# Antibody variants against a Cupriavidus DUF1488 protein

The target was a DUF1488 family protein from Cupriavidus, and the binder was an antibody Fv.

Target sequence: MTALVEWTREHTCRLFPMSAEYHRSDGNQVQVSWQAEPAGSPGRCRLSAALQFDQSVIDAVYLADAAELARIGARLASVVSRRLAEDDIACLAGTALVIPVGEGLLSH

Starting binder: VH: QVQLVQSGAEVKKPGASVKVSCKAFGYTFTDDYIHWVRQAPGQGLEWVGWINPKDGDTKYAQKFQGRVTMTRDTSISTAYMELSRLRSDDTAVYYCARNDTLIWGYPLDVWGQGTMVTVSS VL: DIQMTQSPSSVSASVGDRVTIACRASQDIYNVLNWYQQRPGKAPQLLIYAANKLQSGVPSRFSGSGSGTDFTLTINSLQPEDFATYYCQQGLSDLFTFGGGTKLEIK

Modelled complex:
Amino acid sequence: MTALVEWTREHTCRLFPMSAEYHRSDGNQVQVSWQAEPAGSPGRCRLSAALQFDQSVIDAVYLADAAELARIGARLASVVSRRLAEDDIACLAGTALVIPVGEGLLSH
Amino acid sequence: QVQLVQSGAEVKKPGASVKVSCKAFGYTFTDDYIHWVRQAPGQGLEWVGWINPKDGDTKYAQKFQGRVTMTRDTSISTAYMELSRLRSDDTAVYYCARNDTLIWGYPLDVWGQGTMVTVSS
Amino acid sequence: DIQMTQSPSSVSASVGDRVTIACRASQDIYNVLNWYQQRPGKAPQLLIYAANKLQSGVPSRFSGSGSGTDFTLTINSLQPEDFATYYCQQGLSDLFTFGGGTKLEIK
């Protein structure tokens, strides 16, 4: 598990179901996936969100000290929480909710 | 149907210990956390702690640290809470509740019926 | 610890009324806020999870809103079975905390 994945999980895990799994994927993404039981359906499905990081954010996470990691981690949590509140995630075959995470995360 | 069934009421003297059981039905016991929550007569809900039945890991509220022990027996799908050095202000109904790991927000989605523990001299 | 403050501590209302109960967190808990109903002599029951999601089997007259630090439970068109105590709970921290409760009584 890379430093980006661990930092992402640390700051966002409570915003997803406890069962959520994290992994790094191509295109500077951290994918978060979990199982759900949609209302009115007996079956489970697998839902996902892809956090799409700008390279500048990745570089900052790699170089940051503990205080800076905590600061930008709290901002990450706010970005993710807002996006999850705006979208009604449903069981979608092969499709992930994409959450852009740009260099604005780094501003003071 | 998911259900949690607790052991019966207990009357204890100060300084004694009590062990309350919580048997799970209708789901895979090791998939979800069990929390313990108490409620003194006429009072609100007070979180005591949780146990992960899969590995036995626990976390306790600071107030109970050193007096509470949560355990489980996965062979009979049962969680336990033991509270030692009982005081009269430990008189309460003790609930177990499930935190379903598939549900957002970390809610306690299924509750046991409660176990009344009375501590009196 | 994350402190949860509920208001009012009690409210009197009539069947058919609309009632609003507030819950405030001492820090940002995003949407990680749950609501419970407890009828007299009964165990609590989950109503709303993740701020605004209705638990299965809960009537649509119940709704939740809010994010961050300020949350609201709303009951539209009160029914006799809704007279109970309501609690909020944060799940952001490993150390769960409940609000102090709001008792809803028949006027």

The site centred on the target's helical Arg14 and Leu15 and the following loop, Phe16 to Ser19. Beside them lay a strand carrying Trp34 and Gln35 and a helix carrying Ala77, Ser81 and Leu84. Numbering is sequential along each chain, not by antibody convention. Structures and binding changes alike were computed rather than measured in the lab. Each candidate was built on and compared with the template, the best design up to that point.

1. Light-chain L92K replaced a CDR-L3 leucine that lay against target Arg14. Its predicted effect on binding was unfavorable. No reliable pose emerged, but a lysine beside arginine plausibly brought like charges together.

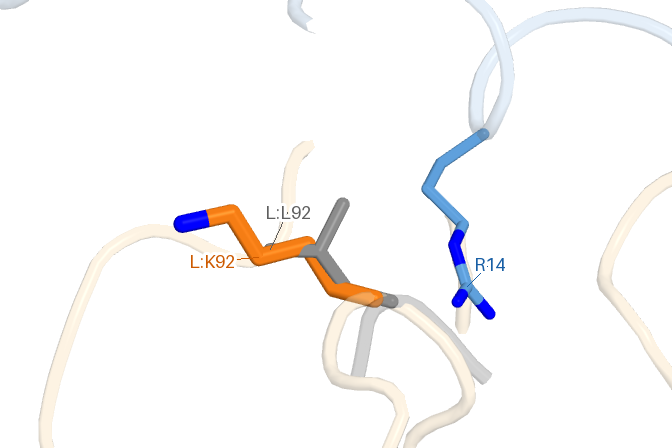
Light-chain L92K beside target Arg14, with the old side chain gray, the new one orange and the target blue. Here and below, any dashes link polar atoms that lie close in one sampled model; the text counts only contacts that most of the models share.

2. Heavy-chain Y106D changed a CDR-H3 tyrosine resting on target Arg14 and Met18. The variant was predicted to bind far worse, and its placement was uncertain. Aspartate might seem a good partner for arginine, but its charge apparently could not replace the broad ring.

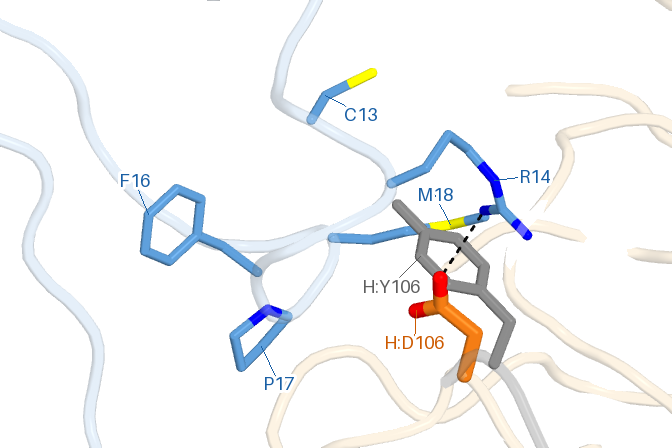
Heavy-chain Y106D with target Arg14, Phe16 and Met18.

3. Heavy-chain Y33H exchanged a CDR-H1 tyrosine that touched target Met18. With it, the binder was expected to bind more tightly, and this candidate became the template. Histidine kept the same contact, so contacts did not explain the gain; the smaller ring may have fitted more comfortably.

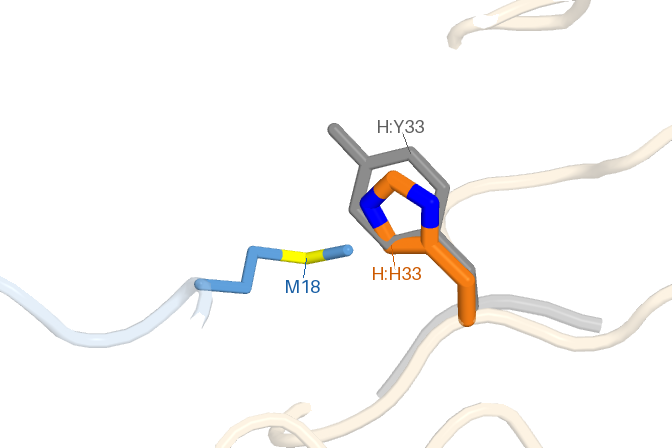
Heavy-chain Y33H beside target Met18.

4. Light-chain Y30V shortened a CDR-L1 residue that covered target Leu15, Ala77, Ser78 and Ser81. The computed effect was strongly unfavorable, with no dependable pose. Valine was probably too small to span this helical surface.

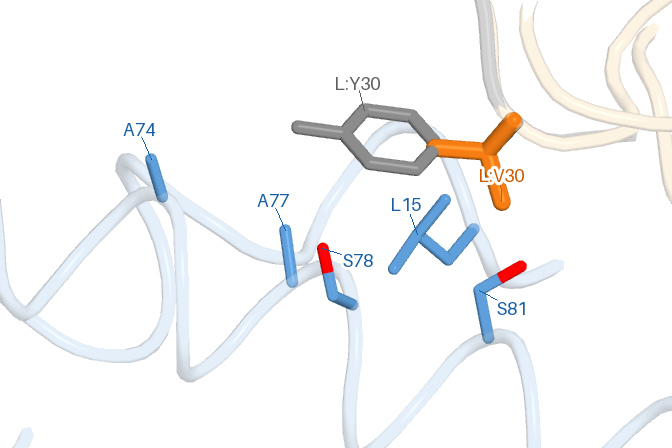
Light-chain Y30V, laid onto the template's pose, with target Leu15, Ala77, Ser78 and Ser81.

5. Heavy-chain T101S removed a methyl group from a CDR-H3 residue that touched target Met18 and Ser19 and hydrogen-bonded to both through its backbone. The variant was predicted to bind about as well and was not kept. Those contacts persisted, and the light-chain Ser93 backbone gained a bond to target Arg14. The methyl seemed dispensable.

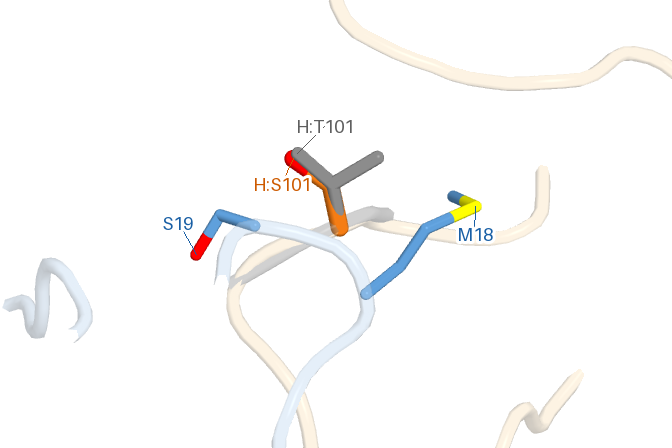
Heavy-chain T101S with target Met18 and Ser19.

6. H33V/G91W altered heavy-chain His33, which touched target Met18, and light-chain Gly91 in CDR-L3, whose backbone bonded to target Arg14. Binding was expected to be much weaker, and the complex could not be modelled confidently. Tryptophan may have crowded the arginine, but neither substitution was tested alone.

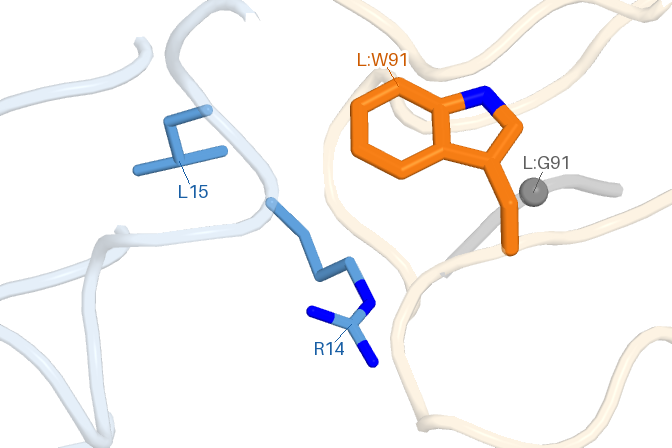
Light-chain G91W with target Arg14 and Leu15.

7. Heavy-chain Y106I put a branched aliphatic side chain where tyrosine met target Arg14 and Met18. The predicted effect was strongly unfavorable, and no pose was trustworthy. Together with the aspartate result, this suggested that neither charge nor hydrophobicity alone could stand in for tyrosine.

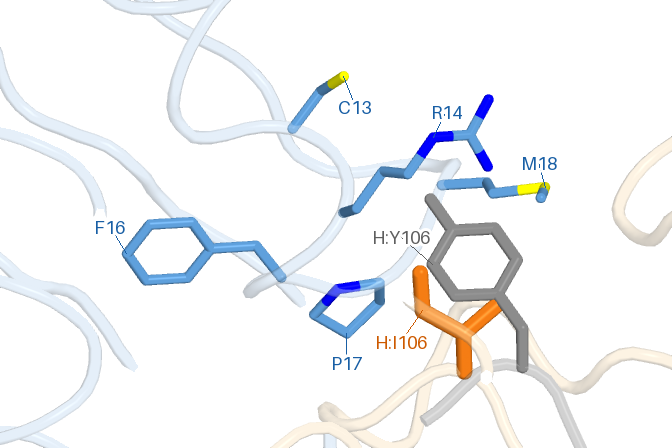
Heavy-chain Y106I with target Arg14, Phe16 and Met18.

8. Heavy-chain T101V swapped hydroxyl for methyl in the residue paired with target Met18 and Ser19. The variant was predicted to bind worse. The backbone pairing survived, but the bond from the binder's backbone to the Ser19 side chain disappeared. A hydroxyl, shared by threonine and serine, may have supported the local geometry.

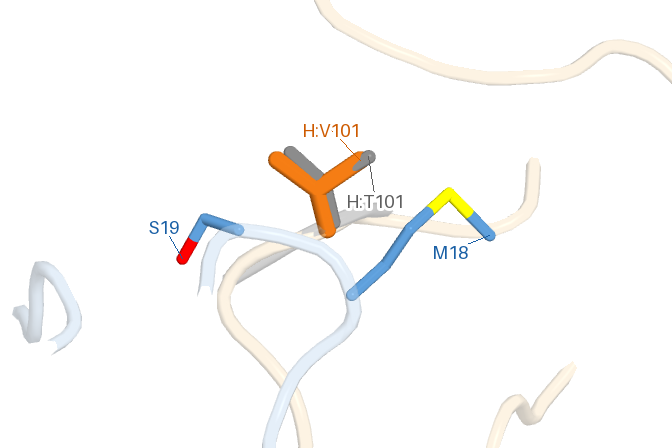
Heavy-chain T101V with target Met18 and Ser19.

9. Light-chain D94L replaced the CDR-L3 aspartate that formed a salt bridge with target Arg14. The binder was expected to hold less tightly. Leucine only grazed the arginine, and heavy-chain Thr101 lost its contacts with target Ser19. New contacts from heavy-chain Trp104 and Tyr106 apparently did not make up for these losses.

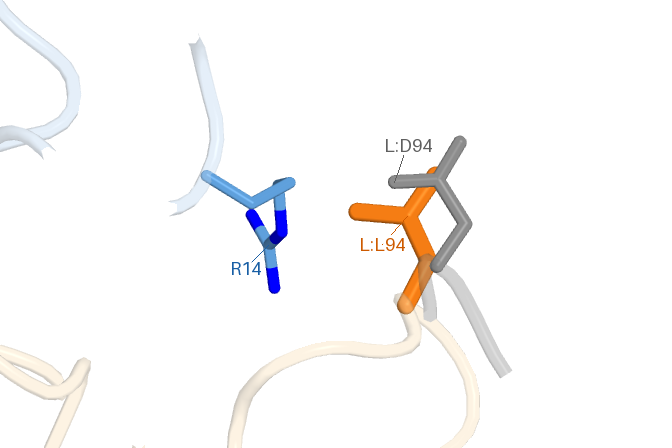
Light-chain D94L beside target Arg14.

10. Heavy-chain T101S/W104L changed the threonine paired with target Met18 and Ser19 and a CDR-H3 tryptophan contacting target Leu15, Phe16, Pro17, Trp34 and Leu84. The computed effect was strongly favorable, and both substitutions entered the template. Serine kept the backbone bonds, while leucine touched only Phe16 and Pro17. In CDR-L2, light-chain Asn52 and Lys53 gained bonds to the backbones of target Ala85 and Leu84, respectively. Since T101S alone had been neutral, W104L probably drove the gain, perhaps because removing the bulky indole let the light chain settle closer.

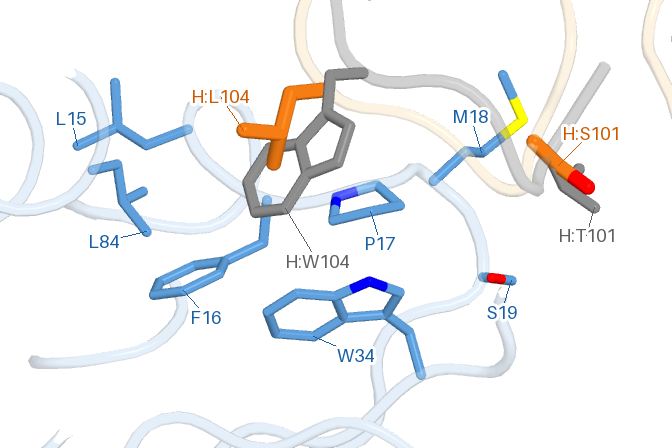
Heavy-chain T101S/W104L with target Leu15 to Ser19, Trp34 and Leu84.

11. Light-chain N31D added a negative charge at a CDR-L1 position in slight contact with target Leu15, Ser81, Leu84 and Ala85. The variant was predicted to bind far worse. Aspartate only brushed Ser81; both new CDR-L2 bonds vanished, as did one from light-chain Leu92 to target Arg14. A carboxylate was probably costly to shield from water against this uncharged patch.

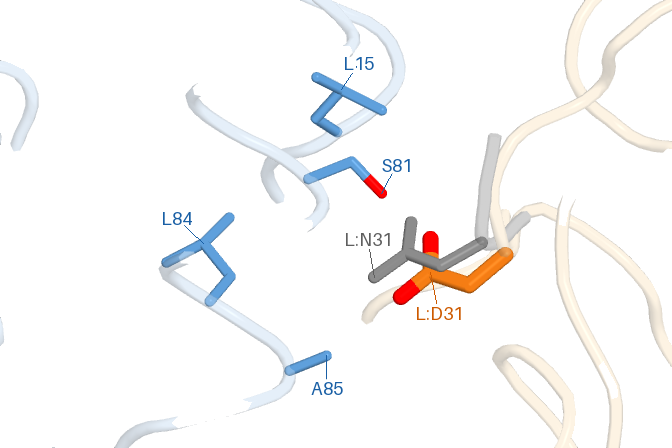
Light-chain N31D with target Leu15, Ser81, Leu84 and Ala85.

12. Heavy-chain L104F placed an aromatic ring where leucine met target Phe16 and Pro17. The binder was expected to bind about as tightly, so leucine stayed. Phenylalanine also reached target Trp34 and Leu84, while heavy-chain Tyr106 lost a bond to target Cys13. The position seemed to accept either hydrophobic residue, both being smaller than tryptophan.

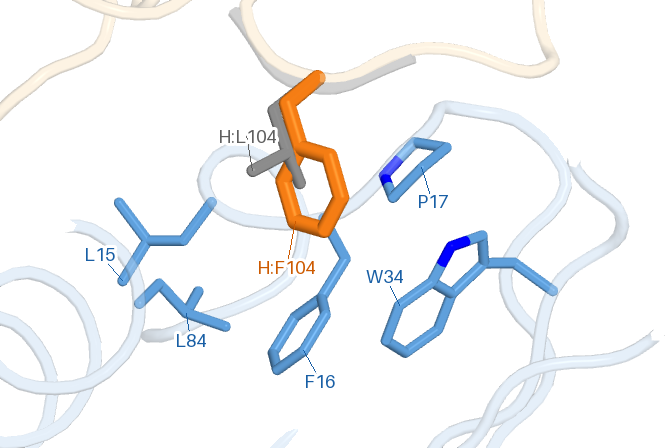
Heavy-chain L104F with target Phe16, Pro17, Trp34 and Leu84.

13. Heavy-chain L102N replaced a CDR-H3 leucine lying against target Gln35, Glu37 and Arg44. The predicted effect was favorable, and the candidate became the template. Asparagine kept the Gln35 contact and hydrogen-bonded to target Ser19, while heavy-chain Tyr106 gained bonds to the backbones of target Phe16 and Met18. Although some packing was lost elsewhere, a small amide probably suited these polar surroundings better.

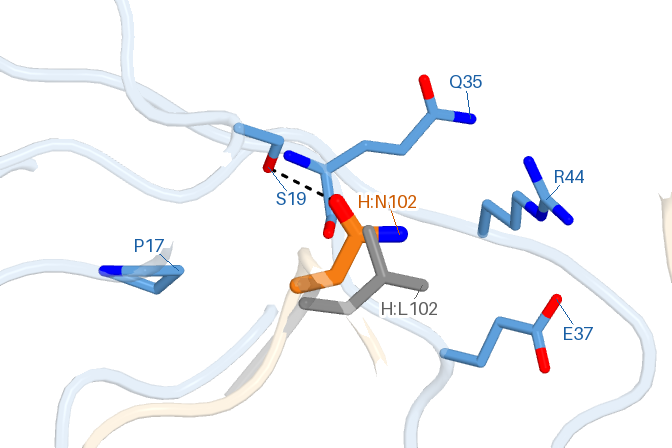
Heavy-chain L102N with target Ser19, Gln35, Glu37 and Arg44.

14. Heavy-chain N102W/Y106V replaced the asparagine bonded to target Ser19 and the tyrosine bonded to the backbones of target Cys13, Phe16 and Met18. The variant was predicted to bind far worse and had no credible pose. Losing tyrosine was a likely cause, given candidates 2 and 7, but the tryptophan's share could not be separated.

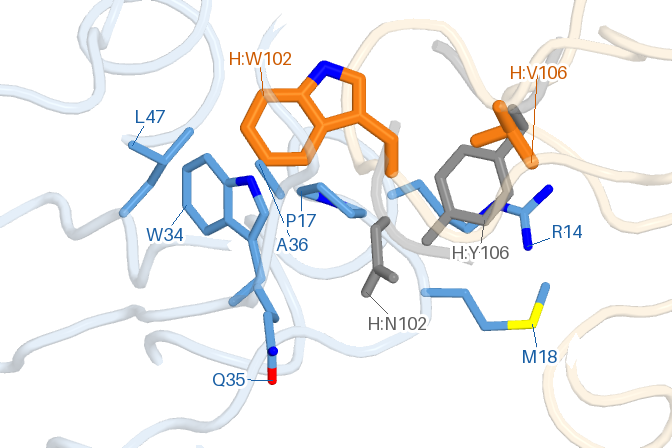
Heavy-chain N102W/Y106V, laid onto the template's pose, with target Arg14, Met18, Trp34 and Gln35.

15. Heavy-chain N102H/I103P changed the asparagine contacting target Ser19 and Gln35 and its CDR-H3 neighbour, which grazed target Pro17. Much weaker binding was expected. The pose shifted: proline met target Trp34 and Leu84, histidine only skimmed Pro17, and heavy-chain Ser101 lost its bonds to target Met18 and Ser19. Proline may have reshaped the loop, though neither substitution was isolated.

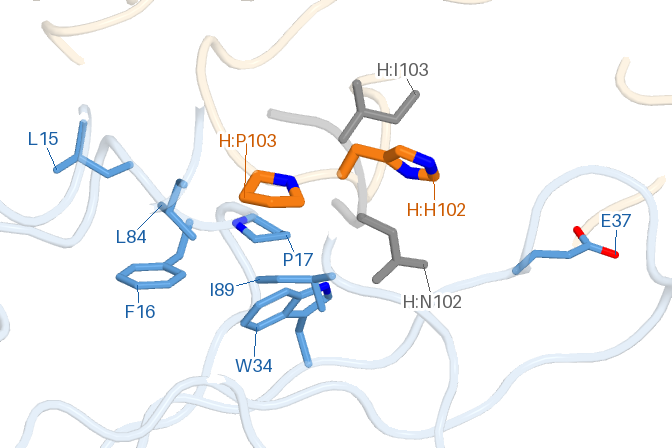
Heavy-chain N102H/I103P, with the template laid onto the new pose, near target Pro17, Trp34 and Leu84.

16. Heavy-chain I103M exchanged the isoleucine at the edge of target Pro17. The computed effect was essentially null, and the template stood. Methionine made equally slight contact, suggesting that this side chain contributed little directly.

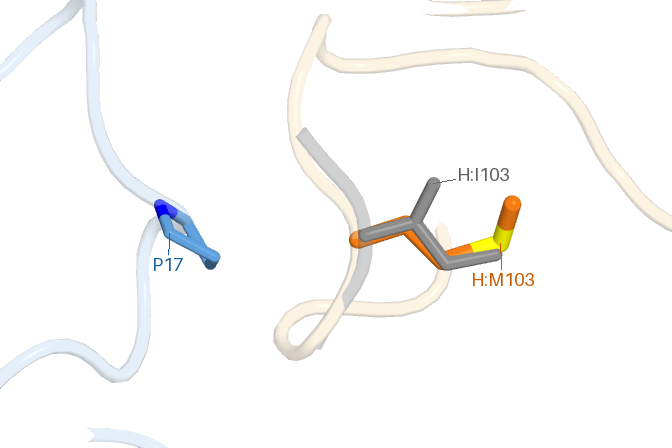
Heavy-chain I103M beside target Pro17.

17. Light-chain V32L enlarged a CDR-L1 residue that lightly touched target Arg14 and Leu15. The variant was predicted to bind far worse. Leucine rested against Arg14, but heavy-chain Tyr106 lost its bond to target Met18, and light-chain Tyr30 lost contact with target Ser78. The extra bulk may have displaced its neighbours.

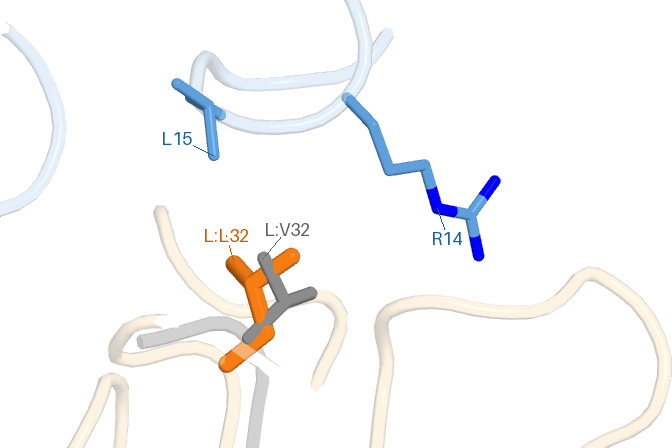
Light-chain V32L with target Arg14 and Leu15.

The best design was candidate 13, carrying heavy-chain Y33H/T101S/L102N/W104L with an unchanged light chain. It was predicted to bind far better than the start, with a confidently modelled interface.

Final binder: VH: QVQLVQSGAEVKKPGASVKVSCKAFGYTFTDDHIHWVRQAPGQGLEWVGWINPKDGDTKYAQKFQGRVTMTRDTSISTAYMELSRLRSDDTAVYYCARNDSNILGYPLDVWGQGTMVTVSS VL: DIQMTQSPSSVSASVGDRVTIACRASQDIYNVLNWYQQRPGKAPQLLIYAANKLQSGVPSRFSGSGSGTDFTLTINSLQPEDFATYYCQQGLSDLFTFGGGTKLEIK

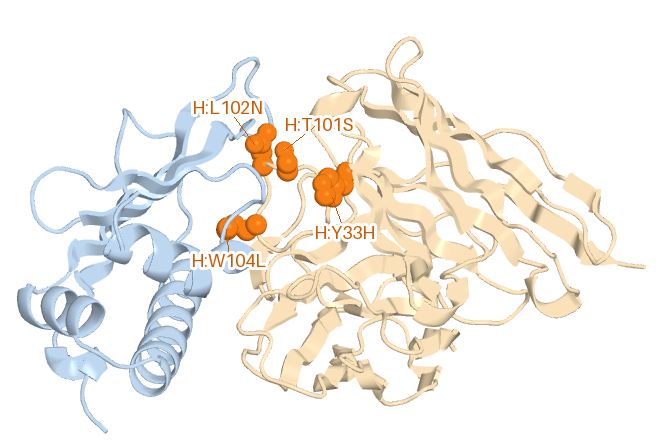
The whole final complex, with the target pale blue, the binder pale orange and side chains that differ from the start as orange spheres.

On the heavy chain, the predictions favored backbone pairing with target Met18 and Ser19, supported by serine or threonine at 101. They also favored histidine over tyrosine at 33, a small amide at 102, leucine or phenylalanine over tryptophan at 104, and tyrosine at 106.

On the light chain, they favored Tyr30 across the target helix, with the backbone of residues 91 to 93 and the acidic Asp94 holding target Arg14. Light-chain Asn52 and Lys53 added hydrogen bonds, and Lys53 formed a salt bridge with target Asp88. The predictions argued against negative charge at light-chain 31, extra bulk at 32 and positive charge at 92, and against changes that disturbed the CDR-H3 backbone pairing.